The target was the HTH-type transcriptional regulator CueR from Alphaproteobacteria: MNIGEAAKKSNLPIKTVRFYSDIGLINPKTNENSNYRIFTNQDIEKLLFVGKARKFNFSIEECRELLSLYENRTRSSSEVKKLTLKKIDEIDQKMSELNSLKKELSRVAKSCSGDQRPECPIIGFLANKEN

The starting nanobody, numbered sequentially along its chain, was: EVQLVESGGGVVQPGRSLRLSCAASGFSISLADMHWVRQAPGKGLEWIGNINSFGSTSYNPSLKSLVTISRDDSTNTLYLQMNSLRAEDTAIYYCAREPNPFVYDPDDDDDDDYWGKGTLVTVSS

Predicted structure:
């Protein structure tokens, strides 16, 4: 099936399906003369799999590893669990960073007097157009 | 309007290092998954690596020891550091923004905003 049909069946945008193919995450066969990609039902299953994994922020390398385990008849569920626990740990680290940001915003809010003065540290902080 | 402009390419001697830049506009690179991809003459695309919105990097295992991806959020610029360059590293180097199927609606996309125009690196004595 062509890339348009593959995108529909995998519930992914065509640009996403093309990108995953361009970077070699999914390897459909190519017509030798036209360079049009030919997707199989197995390729659609891989696209659905990868789409979900990227939703949970698995890296491209982690997606390659997960695909390898998915395709292996003797795959170990412990290997998949290990990758998942690593991702949970990464999420925990990001939660800690967000908590630190929350504490900083709380300090900026406390520094605002809440009177009629036109200057407010909260507004100054939020109005910054640069990163 | 999304734009990606690569720079820093040129002719370099084998064994040397080179740092490529990708200036992004129209979006914040800190909110996107950004990639480096290369294409050697007469070859297909080769994925080099990426940096995600959390700042975590991953790399093509065959290139992992030779490349480093970083970004500067204050200048909205993506970088590729390449070390110990070889003749087979001669290629056009592209930066790319990964489409995000969960944050953006496909009808909000512009087909031309995935990739930069590329910068040529020639490794030659």
């Amino acid at each position: 099936m062509n890339i348009g049909e593959a995108a529909k069946k995998s519930n992914l945008p065509i640009k996403t399906v093309r990108f995953y193919s361009d970077i070699g995450l999914i390897n459909p066969k190519t017509n030798e003369n036209s360079n049009y990609r030919i997707f199989t039902n197995q390729d659609i299953e891989k696209l659905l799999f990868v789409g979900k994994a990227r939703k949970f922020n698995f890296s491209i390398e982690e997606c390659r590893e997960l695909l390898s385990l998915y395709e292996n008849r003797t795959r170990s569920s412990s290997e998949v669990k290990k990758l998942t626990l690593k991702k949970i740990d990464e999420i925990d680290q990001k939660m800690s960073e967000l908590n630190s940001l929350k504490k900083e915003l709380s300090r900026v809010a406390k520094s605002c007097s809440g009177d009629q003065r036109p200057e407010c540290p909260i507004i100054g902080f939020l109005a910054n157009k640069e990163n | 309007e999304v734009q990606l402009v690569e720079s820093g390419g040129g002719v370099v001697q084998p064994g040397r290092s080179l740092r490529l830049s990708c200036a992004a506009s129209g979006f914040s690179i800190s909110l996107a998954d950004m990639h480096w991809v290369r294409q050697a003459p007469g070859k297909g695309l080769e994925w080099i690596g990426n940096i995600n919105s959390f700042g975590s990097t991953s790399y093509n295992p065959s290139l992992k020891s030779l490349v480093t991806i970083s970004r500067d959020d204050s200048t909205n610029t993506l970088y590729l550091q390449m070390n110990s360059l070889r003749a087979e590293d001669t290629a056009i180097y592209y930066c790319a923004r990964e489409p995000n199927p969960f944050v953006y609606d496909p009808d909000d996309d512009d087909d031309d905003d995935y990739w930069g125009k590329g910068t040529l690196v020639t490794v030659s004595s």

All structures and changes in binding were computed rather than measured, and reflect how a predictive model rated each variant's interface.

E98V, in CDR3, ranked far below the starting design. The glutamate had rested against target F19 and formed a salt bridge with target R54, whereas the valine variant could not be placed reliably on the target. This suggested a need for the charge or reach of glutamate, both of which valine lacks.

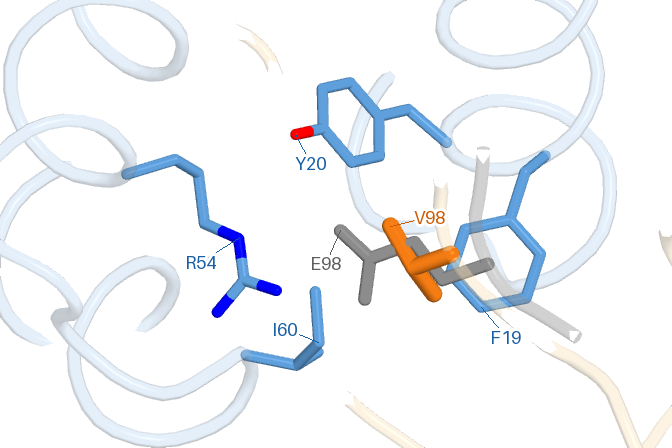
E98V is shown with the old side chain in gray, the new one in orange and target F19, Y20, R54 and I60 in blue. In every panel, a dashed line is a polar contact in that particular model; the text goes by what most predictions agree on, which may be fewer bonds.

F54W, in CDR2, raised predicted affinity and became the current lead. Phenylalanine had contacted target N57 and K94; tryptophan kept both and also reached target I91. Its larger ring probably buried more nonpolar surface on that helix.

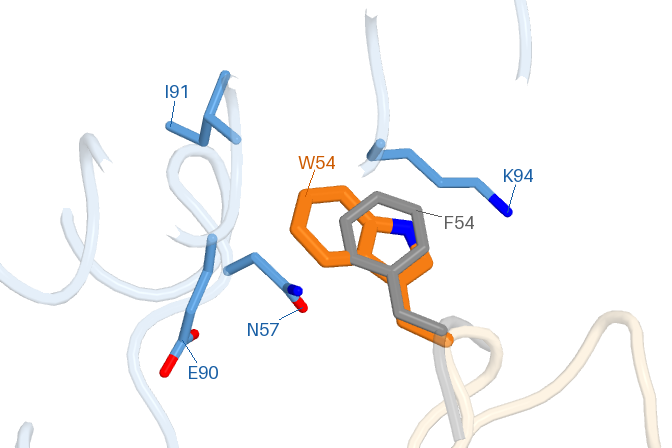
F54W is shown with target N57, E90, I91 and K94.

P101V, in CDR3, was predicted to be harmless but was not retained. Proline had lain against target T16, while valine only grazed target P13 and K55, suggesting that the proline ring was dispensable.

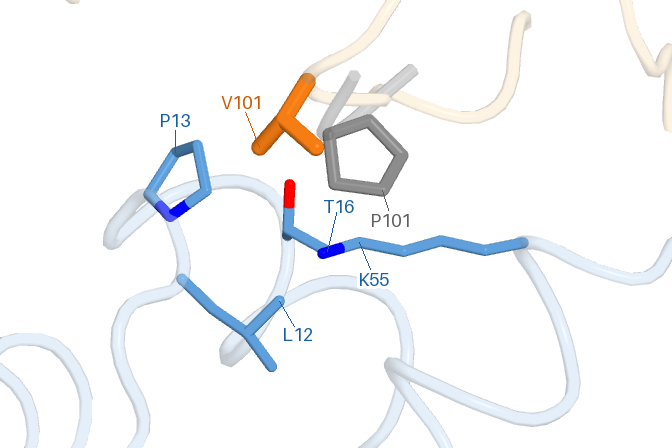
P101V is shown with target L12, P13, T16 and K55.

Y59G, in CDR2, ranked about level with the current lead and was not kept. Both residues made only marginal contact with target E61, which gained a salt bridge to binder K64 and lost its packing with binder P61. The tyrosine side chain appeared to contribute little.

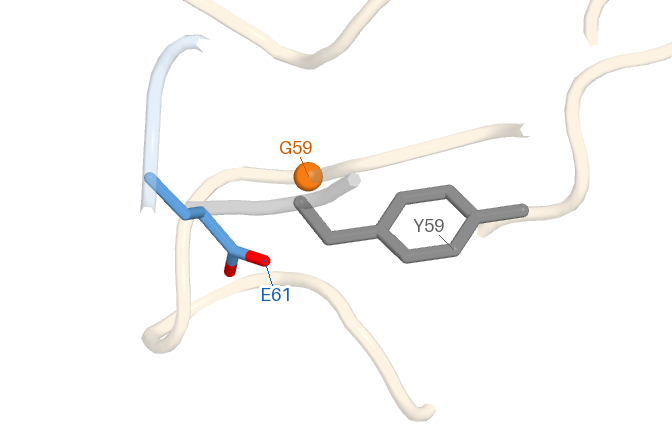
Y59G is shown with target E61.

D33T/S58Q/F102Y was predicted to bind far worse than the current lead. Previously, D33 in CDR1 had formed a salt bridge with target R54, S58 in CDR2 had skimmed target S59, I60 and E61, and F102 in CDR3 had leaned on target R54 and K55. The variant gave no dependable complex, and no single substitution could be blamed.

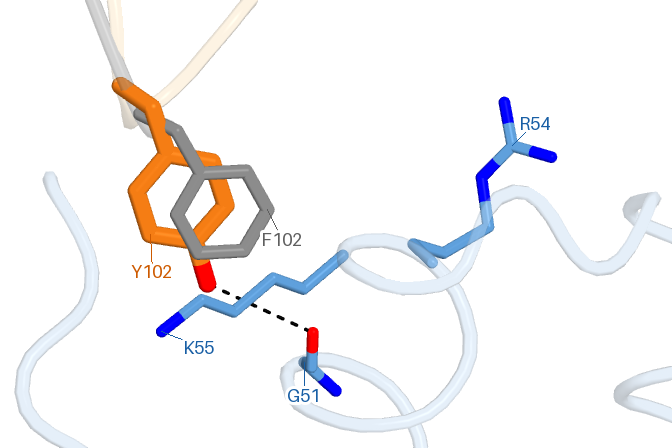
F102Y is shown with target G51, R54 and K55.

D33S/S58D/P99D left predicted affinity about the same and was not adopted. Binder D58 packed against target S59 and E61 and hydrogen-bonded to S59 and the backbone of I60 and E61, while binder E98 gained a hydrogen bond to target Y20. However, D33S removed the salt bridge to target R54, and P99D in CDR3 gave up packing on target T16 and F19, keeping only K15. Gains and losses may have cancelled.

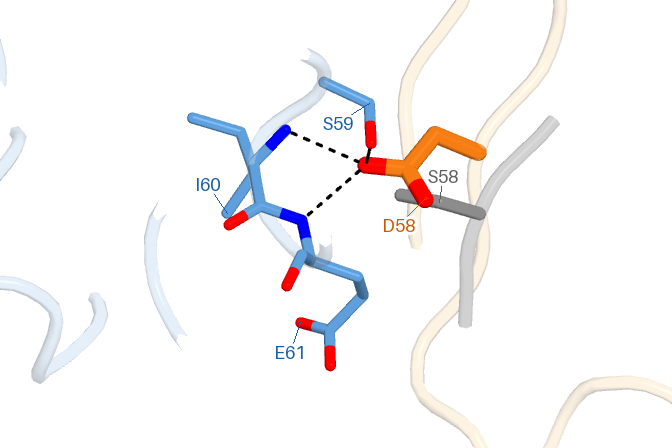
S58D is shown with target S59, I60 and E61.

With H35F/D109Q/D111E, predicted affinity fell. In CDR1, F35 contacted target F19 and I60 as histidine had. In CDR3, residue 109 stayed peripheral, and the salt bridge from residue 111 moved from target R18 to K15. Framework L45 lost its packing on target D22, and framework W47 left target I23 and I60 for R64. This disturbance may have outweighed new contacts by binder S58 and E98, although its source was not isolated.

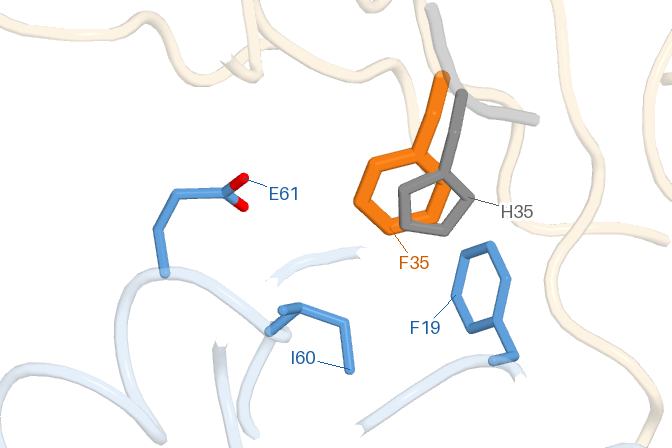
H35F is shown with target F19, I60 and E61.

S58D/P101Q ranked higher, and both substitutions joined F54W in the current lead. Aspartate again replaced serine's glancing contacts with hydrogen bonds to target S59 and the backbone of I60 and E61. A carboxylate suits such a site, since backbone NH groups are exposed at the start of a helix. Binder Q101 exchanged proline's packing on target T16 for light contacts over a wider patch, including Y20, G51 and K55, and binder D111 gained a salt bridge to target K15. The contacts pointed to S58D, but neither substitution was tested alone.

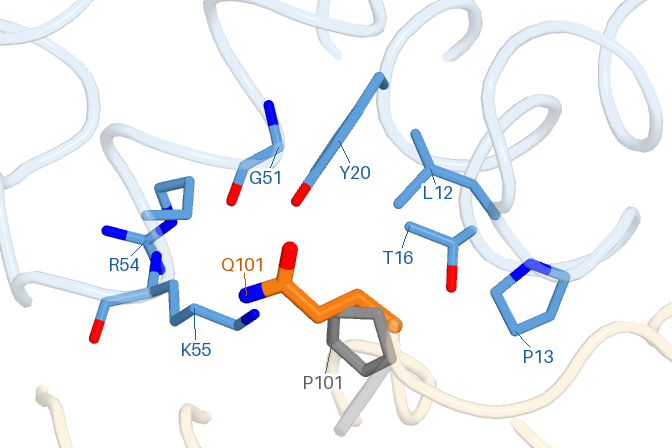
P101Q is shown with target L12, P13, T16, Y20, G51, R54 and K55.

D33N/F102K was predicted to bind about as well as the current lead, which stayed unchanged. Asparagine lost the salt bridge to target R54, and lysine merely brushed target P13 where phenylalanine had packed on target K55. Binder Q101 settled against target G51, perhaps compensating. Neither lost contact seemed essential here.

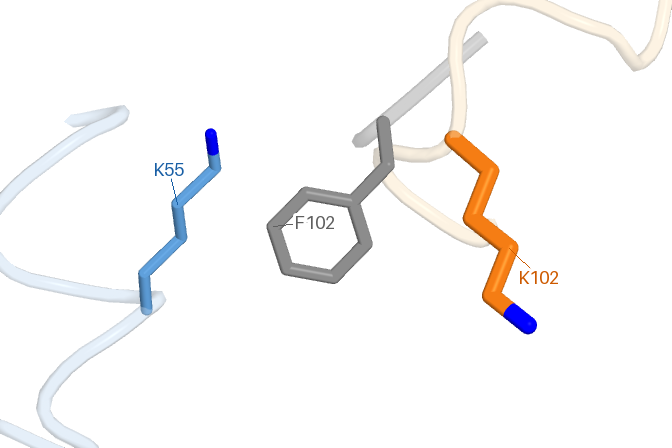
F102K is shown with target K55.

D58S/E98I/D111P ranked far lower, and no binding mode could be modelled with confidence. It removed the carboxylates that had hydrogen-bonded around target S59 (binder D58) and paired with target R54 (binder E98) and K15 (binder D111). Given the E98V result, losing E98 may have been sufficient, though the other substitutions could have contributed.

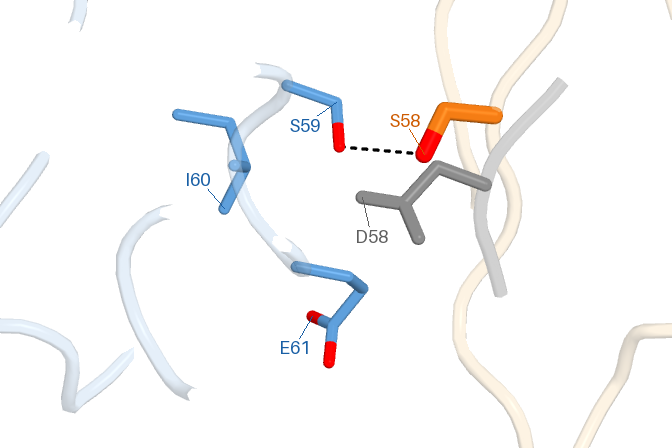
D58S is shown with target S59, I60 and E61.

E98D/Y114F caused a large fall in predicted affinity. Binder E98 had engaged target F19 and R54, and Y114 in CDR3 had rested on target K15, but the variant had no reliable placement. Aspartate keeps the charge and is one methylene shorter, so reach may matter at position 98, although an effect of the lost tyrosine hydroxyl could not be excluded.

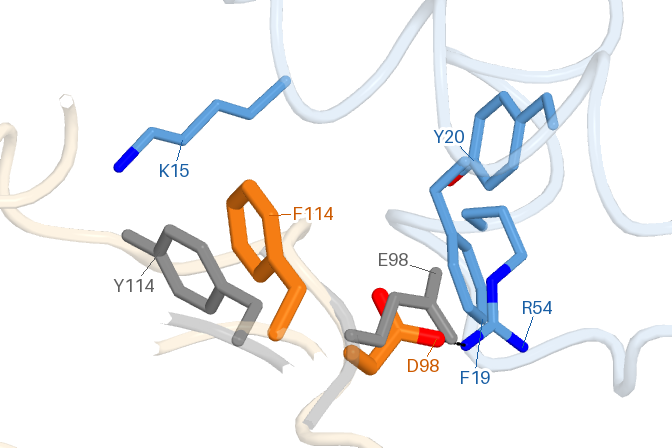
E98D/Y114F is shown with target K15, F19, Y20 and R54.

D33K/Y104F/D110Y was predicted to be harmful. Binder K33 hydrogen-bonded to the backbone of target R54 but put a positive charge beside that arginine in place of a salt bridge. In CDR3, Y104F lost packing on target A7, K8 and I14, and D110Y lost a faint contact with target K15, on which binder Y114 also stopped packing. Because serine and asparagine had been tolerated at position 33, repulsion was a likelier contributor than the missing salt bridge alone.

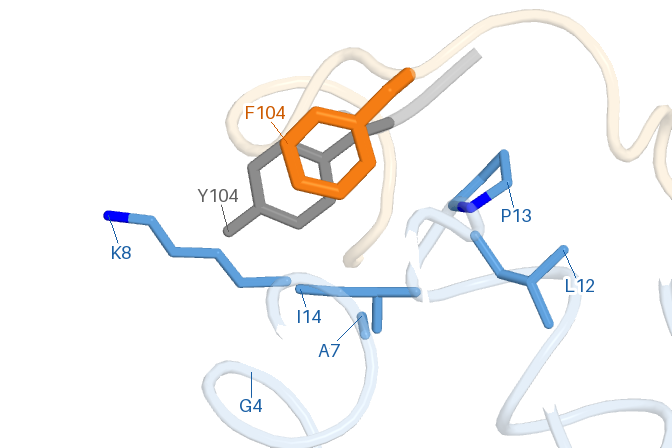
Y104F is shown with target G4, A7, K8, L12, P13 and I14.

V103T/D109V/Y114D, all in CDR3, was predicted to bind better and became the current lead. Binder D114 replaced tyrosine's packing on target K15 with a salt bridge, and binder Q101 gained packing on target G51. Residue 103 lost its slight contact with target P13, and residue 109 went from grazing target I14 and R18 to grazing K15. The new charge pair was the most plausible explanation, though it was not tested separately.

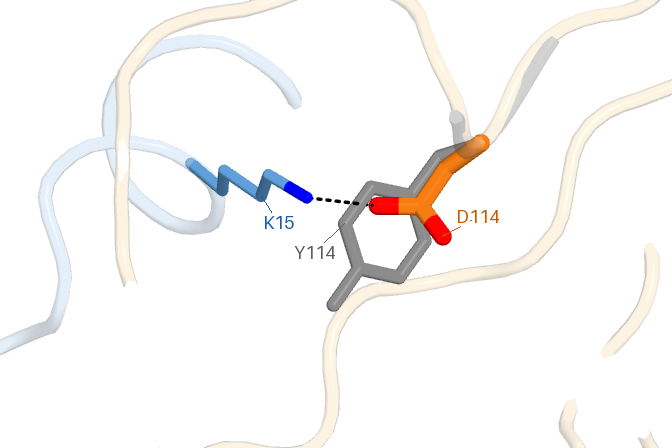
Y114D is shown with target K15.

Y59F left the ranking essentially unchanged and was not carried forward. With or without its hydroxyl, the ring scarcely met target E61, consistent with the earlier tolerance of glycine.

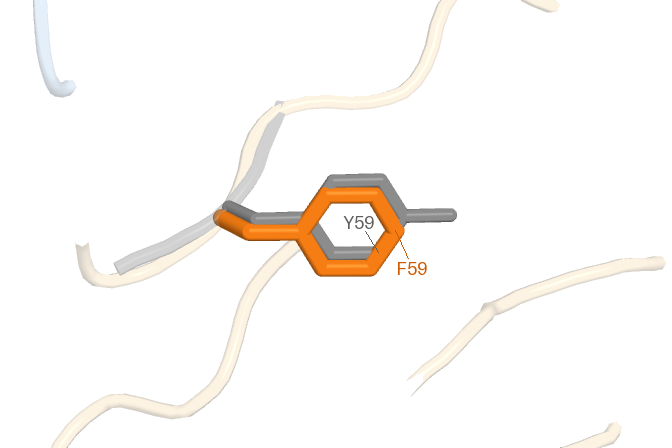
Y59F is shown with no target residue near enough to be drawn.

W54R/D108F/D110I was predicted to be strongly harmful. The new arginine lost tryptophan's packing on target N57 and I91 and lay against the like-charged target K94. In CDR3, D108F gave up contact with target P13 and a hydrogen bond to the backbone of target I14, while D110I kept packing on I14 but lost a salt bridge to target R18. Binder R97 also came close to target K15, and binder Q101 lost packing on target G51 and K55. Adding a base and removing two acids probably suited this positively charged surface poorly.

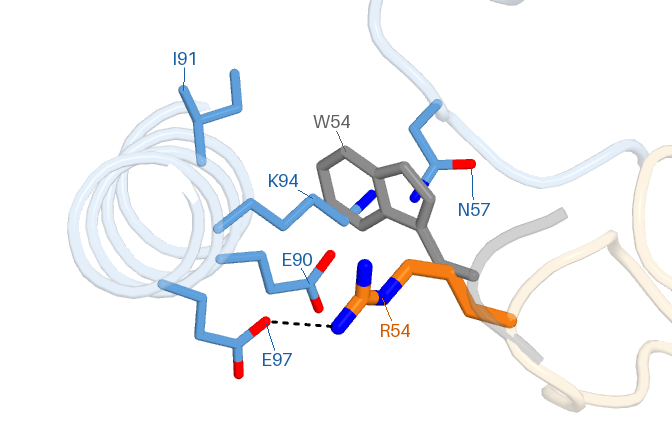
W54R is shown with target N57, E90, I91, K94 and E97.

P99D alone was predicted to be neutral and was not retained. Proline had packed on target K15, T16 and F19, whereas aspartate only skimmed target P13 and T16, and binder Q101 lost its hold on target L12 and G51. New contacts from binder E98, F102 and Y104 to target Y20, R54 and A7, respectively, may have offset these losses.

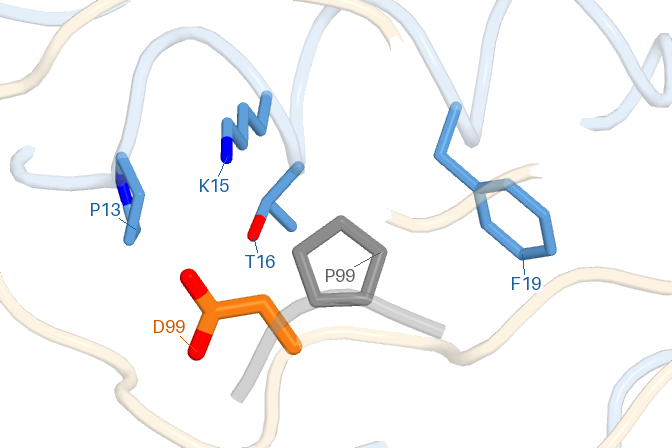
P99D is shown with target P13, K15, T16 and F19.

W54L/P99W ranked far below the current lead. Leucine kept contact with target N57 and K94, adding a backbone hydrogen bond to the latter, but no longer packed on target I91. Binder W99 lay on target P13 instead of K15, T16 and F19, and binder Q101 again lost target L12 and G51. Since P99D had shed similar contacts without penalty, the smaller side chain at 54 or the added bulk at 99 may have been responsible.

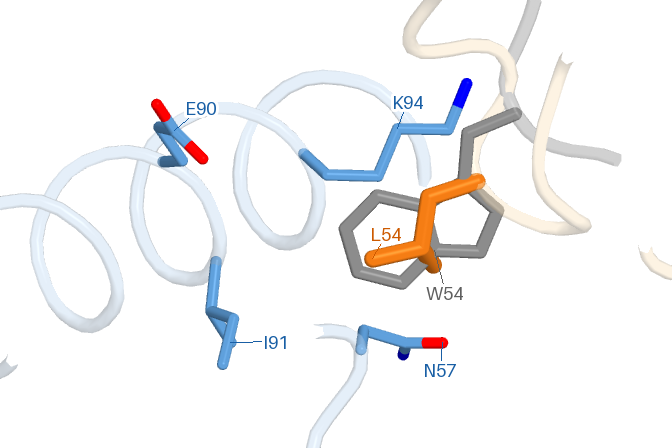
W54L is shown with target N57, E90, I91 and K94.

The best design, F54W/S58D/P101Q/V103T/D109V/Y114D, ranked far above the start and had a confidently predicted interface. Its sequence was: EVQLVESGGGVVQPGRSLRLSCAASGFSISLADMHWVRQAPGKGLEWIGNINSWGSTDYNPSLKSLVTISRDDSTNTLYLQMNSLRAEDTAIYYCAREPNQFTYDPDDVDDDDDWGKGTLVTVSS

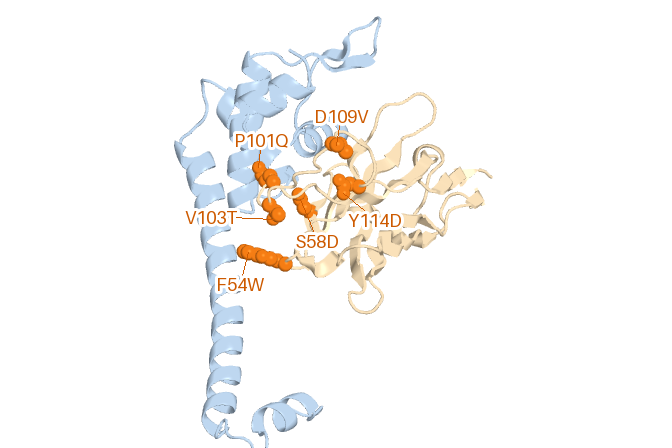
The whole final complex is shown with the target in pale blue, the binder in pale orange and the side chains that differ from the start as orange spheres.

Overall, the predictions favored an acidic CDR3 facing the basic residues of CueR. Glutamate at binder position 98, against target F19 and R54, was the clearest preference, as every variant lacking it ranked far lower. In the best design, binder D111, D113 and D114 paired with target K15, D110 paired with target R18, and D108 hydrogen-bonded to the backbone of target I14. In CDR2, the predictions favored a large aromatic at 54, with tryptophan reaching target I91. They also favored aspartate at 58, against the backbone of target I60 and E61, in combination with glutamine at 101, which ultimately hydrogen-bonded to target Y20 and the backbone of G51. Binder H35, L45, W47 and W115 covered the largely nonpolar patch of target F19, D22, I23 and I60, while binder position 59 tolerated both replacements. The predictions argued against shortening or neutralizing E98 and, less certainly because the substitutions came in groups, against positive charges near target R54 or K94, removing the acids facing target I14 and R18, disturbing the framework packing, or combining a smaller residue at 54 with a bulky one at 99.